# Shaping a minibinder against TsaE

An exposed β-strand offers a partner backbone hydrogen bonds, but water can supply those too. A binder must also fit the neighbouring side chains, covering the oily ones without stranding the charged ones. That was the problem at this site on the bacterial tRNA threonylcarbamoyladenosine biosynthesis protein TsaE, where both ends of the chain mix hydrophobic and charged residues.

Target sequence: MEDLLLHSKSPSETIRLGKRIGKRLQEGDVIALVGELGTGKTQLIKGLASGVGVKRASYLTSPSFVLVNEYIGKIPFYHIDLYRIKDEREAEGLGLEDYFQGKGVTAIEWADKIPSLLPVELLSISLYYTGKQTRSIELVAKGERYEELLNTLRSELRVLGSESLF

Starting minibinder, 77 residues: NNDDLEVNPEYVVGMSREEDNEAAELAREEFRRFAQELFKSSLTRKEVREEVEKFSKELKEKFPGVKGLKLSVEFIN

Modelled complex:
């Protein structure tokens, strides 16, 4: 199993990474996004949605008041934003698990607010500031499905198919 | 060689292990901090490989209980 860290030099690079990941997403995939305000979680989600085939994904906005926005790509794409949730009890009555077990992809901003409600298997994506427009993006696979997804992503990023192992 | 010609290449770094345990979680935190500092540096491909190799040795020594611990780097086209 392998964790990956990438550097993004701009919002555009963050969106492009999201699109690469989004092209590999399948029904039932859950992506948990964690990061401080303004790190680019919504930018990454625009990329994810574009990769799933959501049209006009550039107009995607965080659903802060309604908690969930639903989009149609090749499969349903659910965008959840938990910014306004104060604790897990507030989330327990909202039926979020129905999205996780549904026939679409679920992308969750501020997912660290509901650690007990998240599926055990998921792709965790953490975004960190490293400069004004630069970020580090950490991908952690939890479960065999997501390990395979990261392996595929990694092979698509290779130059000449070579890598250095230490 | 050609690896000395490209400054500030685009790349991904990875940490692999055989199991997720408490020691592996601690190693991940150290790996993350290392990678964040590496991304801030202005390095050639050769220098990036050298830094990752050096840190791999340090990480293995600090976390000998993390079975199969390996670091990787891949440059992006």
């Amino acid at each position: 199993m392998e964790d990956l860290l990438l550097h993004s030099k701009s919002p555009s690079e963050t969106i492009r990474l999201g699109k690469r990941i989004g092209k590999r997403l399948q029904e039932g995939d859950v992506i948990a996004l964690v990061g401080e305000l303004g790190t680019g979680k919504t930018q990454l989600i625009k990329g994810l949605a574009s990769g799933v085939g959501v049209k006009r994904a550039s107009y995607l906005t965080s659903p802060s008041f309604v908690l969930v926005n639903e989009y149609i790509g090749k499969i349903p794409f659910y965008h959840i934003d938990l910014y306004r949730i104060k604790d897990e009890r507030e989330a327990e009555g909202l039926g979020l698990e129905d999205y996780f077990q549904g026939k679409g992809v679920t992308a969750i901003e501020w997912a660290d607010k509901i650690p007990s409600l998240l599926p055990v298997e998921l792709l965790s994506i953490s975004l960190y500031y490293t400069g004004k427009q630069t970020r580090s993006i950490e991908l952690v696979a939890k479960g065999e499905r997501y390990e395979e997804l990261l392996n595929t992503l990694r092979s698509e990023l290779r130059v000449l198919g070579s890598e250095s192992l230490f | 060689n050609n690896d000395d010609l490209e400054v500030n290449p685009e790349y991904v770094v990875g940490m692999s292990r055989e199991e997720d345990n408490e020691a592996a979680e601690l190693a991940r935190e150290e790996f993350r901090r290392f990678a964040q500092e590496l991304f801030k540096s202005s390095l050639t491909r050769k220098e990036v490989r050298e830094e990752v190799e050096k840190f791999s040795k340090e990480l293995k020594e600090k976390f000998p209980g993390v079975k199969g611990l390996k670091l990787s780097v891949e440059f992006i086209n």

All structures and binding outcomes here came from a model, and none was measured. Each variant was made by mutating the best design so far and was compared with it.

## 1. Arginine 32 to tryptophan

Arg32, in the binder's first helix, lay against target Leu5 and Tyr128, hydrogen-bonded to Tyr128 and formed a salt bridge with Glu138. Carrying tryptophan there, the binder was predicted to bind more weakly than the starting design. The indole still touched target Leu5 and Tyr128 but made neither polar interaction, suggesting that packing could not replace them.

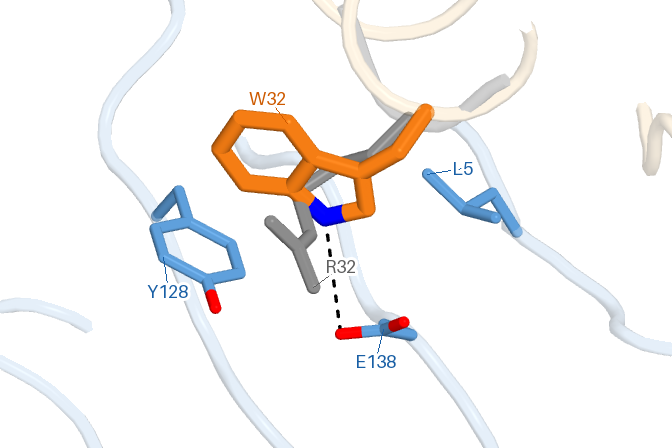
Arginine 32 to tryptophan, with the old side chain gray, the new one orange, and target Leu5, Tyr128 and Glu138 blue. The close-ups each come from a single predicted structure, whose polar contacts are dashed; the text goes by what most predictions agree on, which may be fewer bonds.

## 2. Aspartate 20 to leucine

Asp20, in a binder loop, rested against target Met1. With leucine substituted, the binder was expected to bind far less strongly. No reliable placement on the target emerged. Although leucine might seem a natural partner for methionine, the loop may have depended on aspartate for its shape.

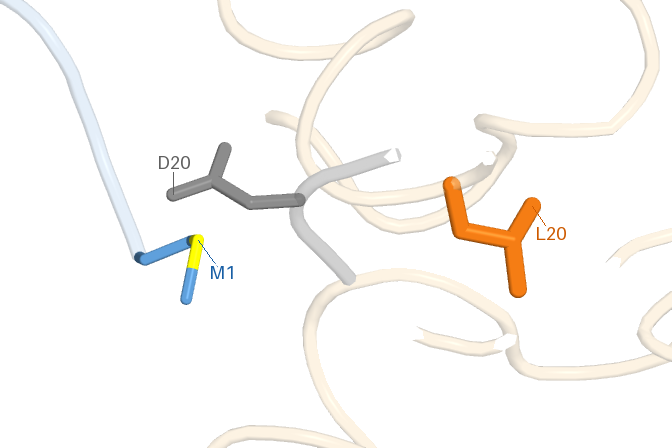
Aspartate 20 to leucine beside target Met1, overlaid on the earlier design's pose.

## 3. Arginine 32 to tyrosine

This mutation replaced the binder arginine that touched target Leu5, Tyr128 and Glu138. Judged against the starting design, tyrosine conferred greatly diminished predicted binding, and the docking became uncertain. Neither aromatic replacement could offer target Glu138 a positive charge, which plausibly explains both losses, though not why tyrosine fared worse.

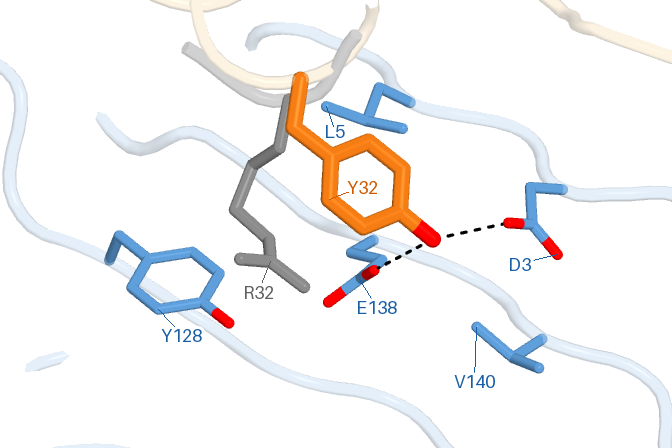
Arginine 32 to tyrosine, with target Asp3, Leu5, Tyr128, Glu138 and Val140.

## 4. Glycine 14 to threonine, leucine 69 to valine, glutamate 74 to arginine

Gly14, in the binder's first strand, grazed target Glu2, Asp3 and Leu4, while binder loop residue Leu69 had no steady contact. Glu74, in the second strand, formed salt bridges with target Arg154 and Arg158, close to the like-charged Glu163. With these three mutations, predicted binding suffered badly. The model gave no dependable complex. Placing an arginine beside two target arginines was a likely cause, but no mutation was tested separately.

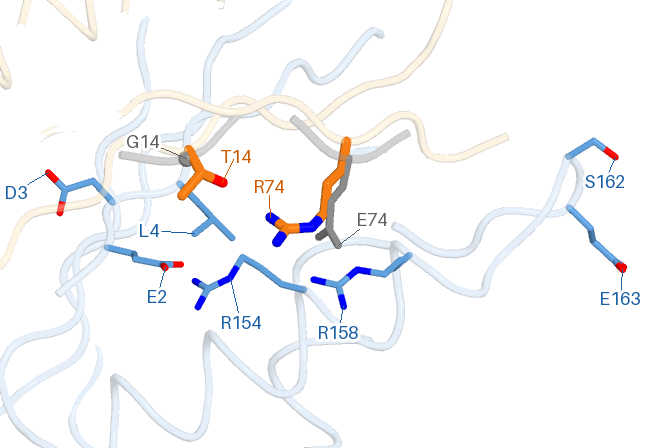
Glutamate 74 to arginine and glycine 14 to threonine, with target residues including Asp3, Arg154, Arg158 and Glu163.

## 5. Phenylalanine 39 to leucine

Phe39, in the binder's first helix, pressed against target Leu5, Leu6, His7 and Ser136. The change to leucine seemed to hurt modelled binding severely. The binder could not be placed with confidence, perhaps because this patch needed the broad face of a ring.

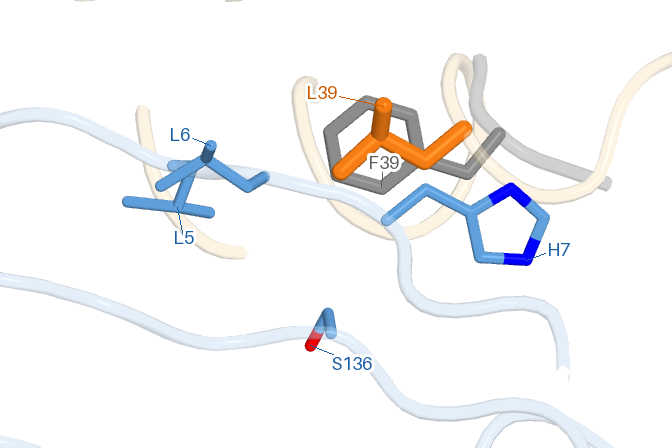
Phenylalanine 39 to leucine, overlaid on the earlier design's pose, with target Leu5, Leu6, His7 and Ser136.

## 6. Lysine 60 to alanine

Lys60, in the binder's second helix, hydrogen-bonded to the backbone of target Phe166. Carrying alanine, the binder formed a weaker predicted interaction. That bond vanished and the binder shifted: its Val52 and Glu53 left target Phe166, and its Arg49 lost a hydrogen bond to target Ser164. The lysine probably helped hold this helix against the end of the target chain.

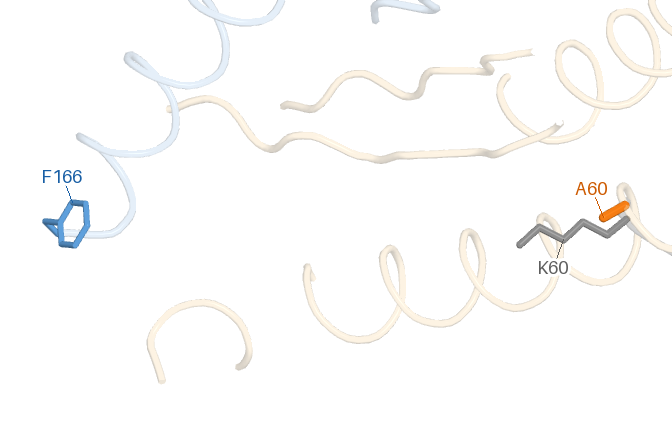
Lysine 60 to alanine beside target Phe166.

## 7. Arginine 28 to asparagine

Arg28, in the binder's first helix, lay against target Asp3 and formed a salt bridge with it. With asparagine there, the binder was expected to bind much less strongly. No well-defined complex emerged. A short, neutral amide presumably lacked both the reach and the charge to engage the aspartate.

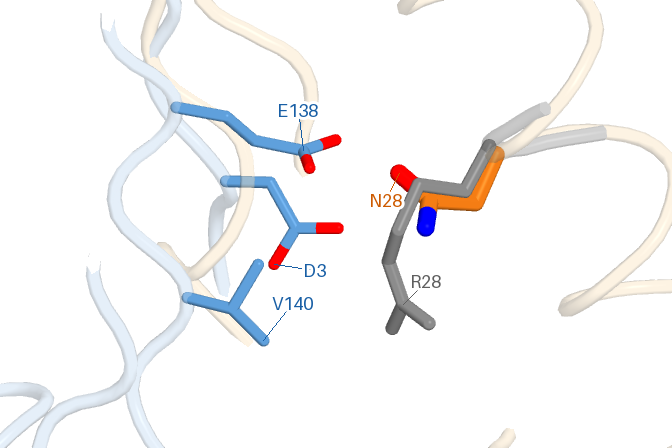
Arginine 28 to asparagine, overlaid on the earlier design's pose, with target Asp3, Glu138 and Val140.

## 8. Leucine 69 to lysine

Binder loop residue Leu69 made no lasting contact with the target. Judged against the starting design, lysine conferred diminished computed binding. The binder's placement became uncertain, and no lost side-chain contact explained why. The leucine may have supported the binder's own fold.

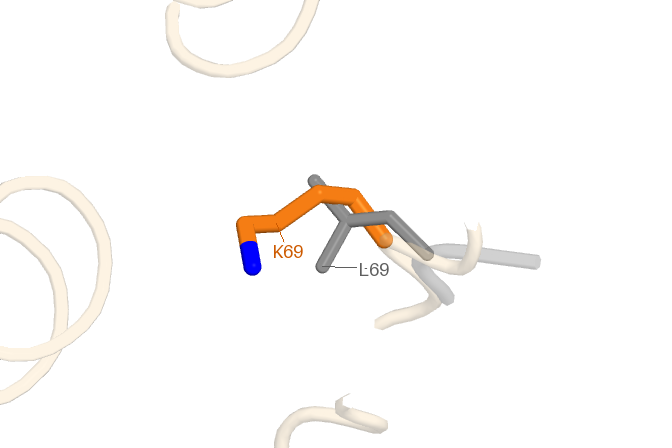
Leucine 69 to lysine, with no target residue near enough to draw.

## 9. Arginine 17 to tyrosine

Arg17, in the binder's first strand, touched target Met1, paired with its backbone and formed a salt bridge with Asp3. With tyrosine, predicted binding improved, and this variant became the best design so far. Tyr17 kept the Met1 interactions, lay against target Asp3 and hydrogen-bonded to it, although binder Ser16 lost its packing with target Glu2. The ring's fit apparently outweighed the salt bridge.

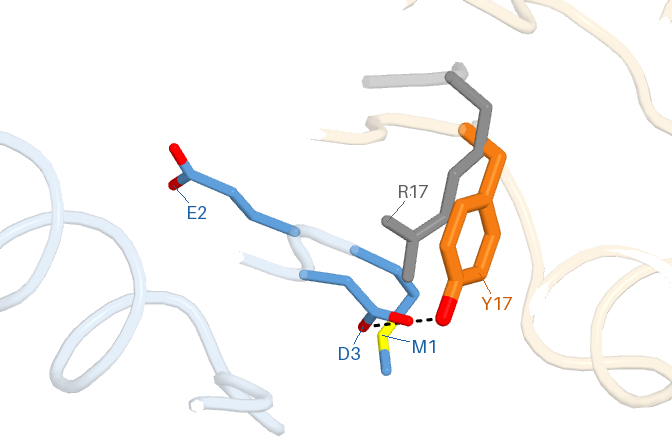
Arginine 17 to tyrosine, with target Met1, Glu2 and Asp3.

## 10. Valine 12 to isoleucine

Val12, in the binder's first strand, sat against target Leu4 and Leu6. The change to isoleucine seemed to help predicted binding greatly, and it was carried forward with Tyr17. Ile12 touched the same leucines. Elsewhere, binder Phe75 gained packing and a backbone hydrogen bond with target Ser162, and binder Asn77 paired with the backbone of target Leu157. One extra carbon may have filled the hydrophobic patch better and helped seat the binder's C-terminal end.

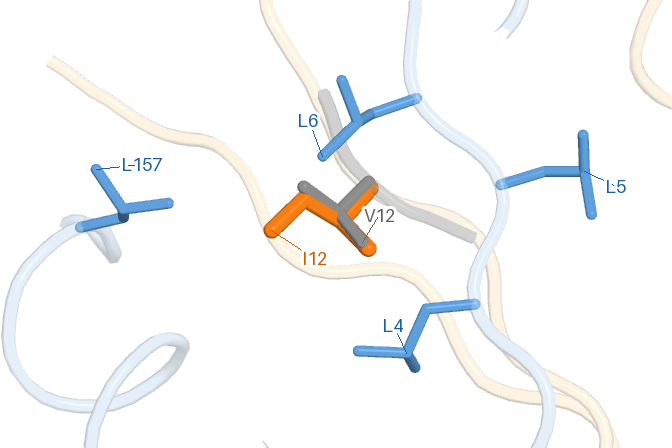
Valine 12 to isoleucine, with target Leu4, Leu5, Leu6 and Leu157.

## 11. Aspartate 20 to glutamate

Binder Asp20 still rested against target Met1. Carrying glutamate, the binder formed a far weaker predicted interaction than the best design so far. Glu20 only brushed Met1. Binder Ile12 reached target Leu157, but Phe75 lost its hold on target Ser162, and Glu74 its packing with target Arg158. Since leucine kept roughly the size and glutamate kept the charge, the loop may have needed both together.

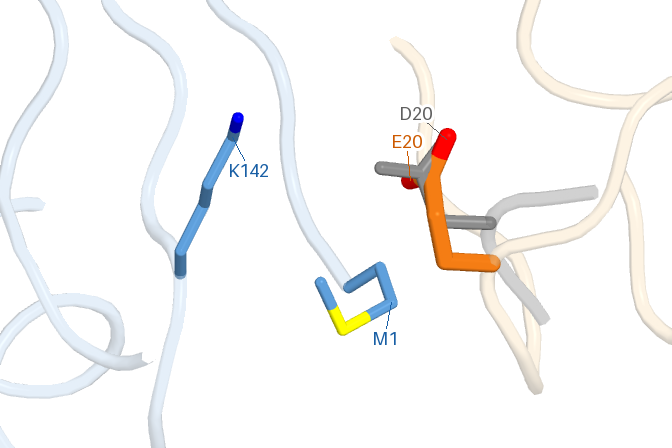
Aspartate 20 to glutamate, with target Met1 and Lys142.

## 12. Glutamate 10 to lysine

Binder loop residue Glu10 formed a salt bridge with target Lys9 but sat near the like-charged Glu13. With lysine substituted, the binder was expected to bind less strongly. Lys10 bridged to target Glu13, and binder Arg32 and Arg49 gained packing. However, binder Ser56 lost its contacts with target Phe166, and Asn77 its bond to target Leu157. Trading one salt bridge for another probably gained too little to offset those losses.

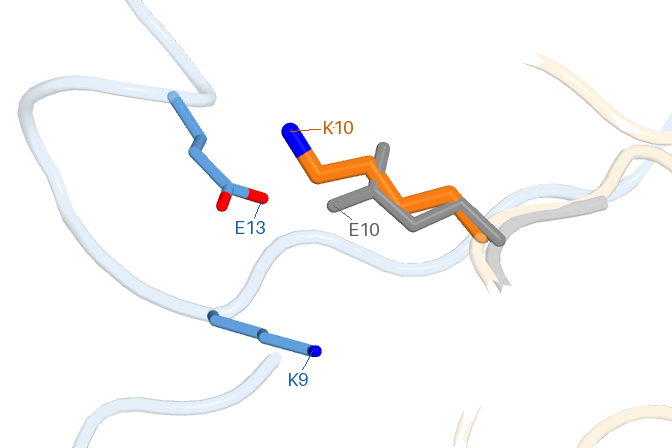
Glutamate 10 to lysine, with target Lys9 and Glu13.

## 13. Valine 13 to isoleucine, aspartate 20 to serine, valine 73 to isoleucine

In the binder's strands, Val13 touched target Leu5 and paired with its backbone, while Val73 paired with target Ser164. Binder Asp20 lay against target Met1. With the three mutations, computed binding suffered heavily. Both backbone pairings survived, and Ile73 added packing with target Ser164 and Phe166, but binder Ser56 lost Phe166 and Ser20 scarcely reached Met1. The earlier variants made position 20 a suspect, though the effects could not be separated.

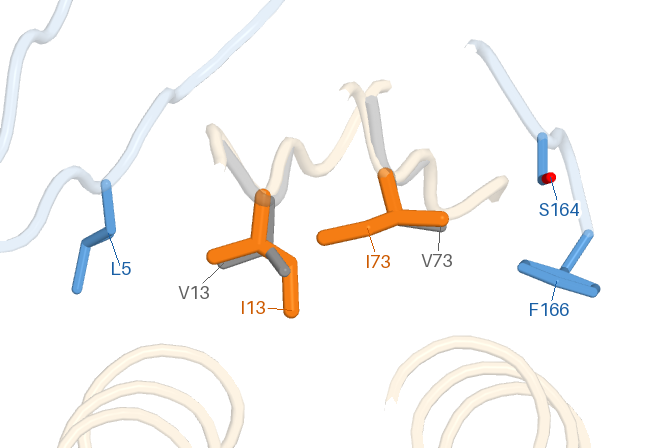
Valines 13 and 73 to isoleucine, with target Leu5, Ser164 and Phe166.

## 14. Asparagine 2 to lysine

Asn2, in the binder's N-terminal loop, had no persistent target contact. The change to lysine seemed to hurt predicted binding greatly. Lys2 found no steady partner either, and binder Asn77 lost its backbone bond to target Leu157. The contacts did not explain so large a drop.

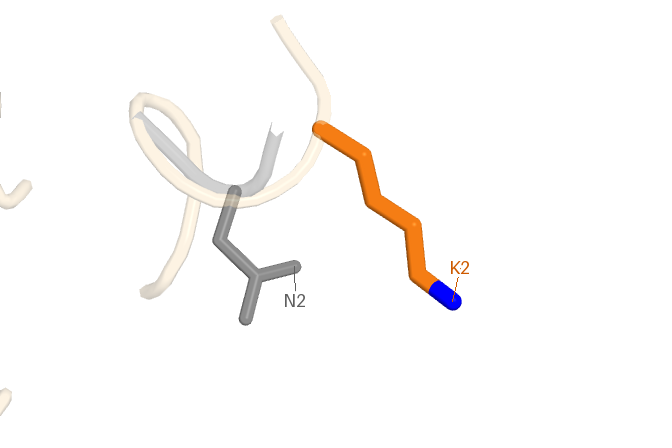
Asparagine 2 to lysine, with no target residue close enough to show.

## 15. Leucine 5 to glutamate, glutamate 10 to lysine, serine 16 to phenylalanine

The binder's own Leu5, in a loop, had no steady target contact. Its Glu10 bridged to target Lys9, and its first-strand Ser16 skimmed target Met1 and Glu2. Carrying all three mutations, the binder formed a stronger predicted interaction and became the best design so far.

Phe16 lay against target Glu2 and Arg154, Lys10 only grazed target Glu13, and Glu5 remained without a partner. Binder Ile12 reached target Leu157, while binder Arg49 and Asn77 lost their hydrogen bonds to the target. Because Lys10 alone had been unfavorable, the new ring was a plausible source of the gain, but it was never isolated.

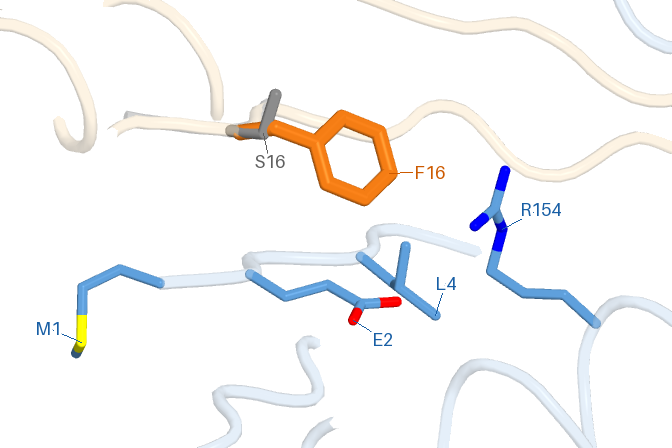
Serine 16 to phenylalanine, with target Met1, Glu2, Leu4 and Arg154.

## 16. Phenylalanine 39 to leucine

In the updated binder, Phe39 still touched target Leu5, Leu6, His7 and Ser136. With leucine there, the binder was expected to bind far less strongly. Leu39 kept target Leu5 and His7 but lost Leu6 and Ser136, although binder Lys40 gained contact with target Thr130. As in variant 5, leucine was probably too small to span the patch.

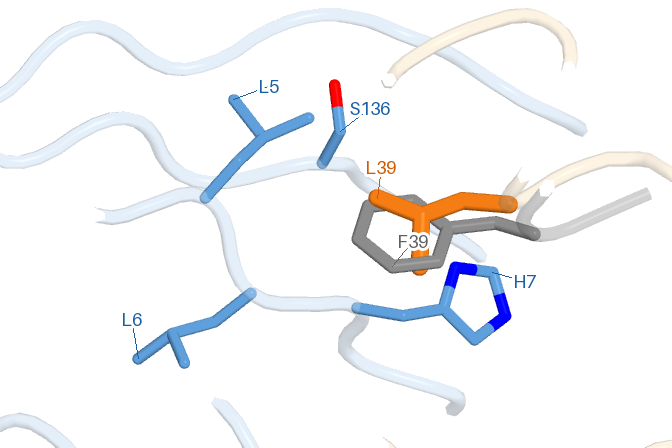
Phenylalanine 39 to leucine, with target Leu5, Leu6, His7 and Ser136.

## What this target wants from a binder

The best design overall was variant 15, predicted to bind far better than the start. It carried Glu5, Lys10, Ile12, Phe16 and Tyr17.

Final sequence: NNDDEEVNPKYIVGMFYEEDNEAAELAREEFRRFAQELFKSSLTRKEVREEVEKFSKELKEKFPGVKGLKLSVEFIN

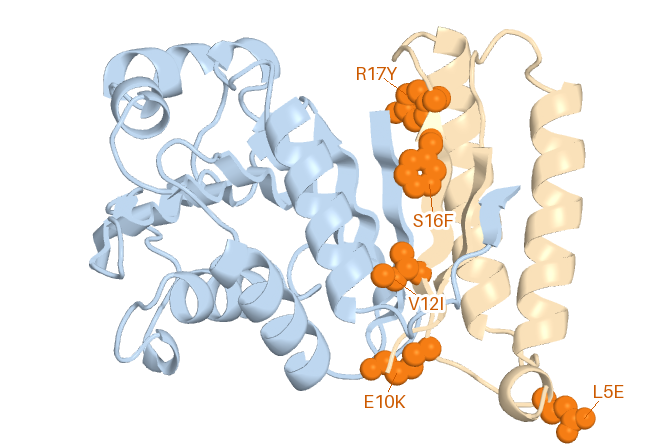
The final complex, with the target pale blue, the binder pale orange and the side chains that differ from the start as orange spheres.

The predictions favored a binder that paired backbones with both ends of the target chain. Binder residues 13, 15 and 17 paired with target Leu5, Asp3 and Met1, and residues 71, 73 and 75 with target Phe166, Ser164 and Val159.

Around that frame, they favored ample packing: isoleucine at binder position 12 against target Leu4 and Leu6, tyrosine at 17 against Met1, phenylalanine at 39 across Leu5 to His7 and Ser136, and possibly phenylalanine at 16. They also favored keeping particular polar residues on the binder: Asp20 by target Met1, Arg28 by Asp3, Arg32 by Tyr128 and Glu138, Lys60 by the Phe166 backbone, and probably Glu74 by Arg154 and Arg158.

The predictions argued against making binder position 32 aromatic, shortening 28, 39 or 60, or replacing Asp20 even with glutamate. Lone lysine substitutions at binder positions 2, 10 and 69 were also disfavored, so even positions without a steady target contact could not be assumed free to change.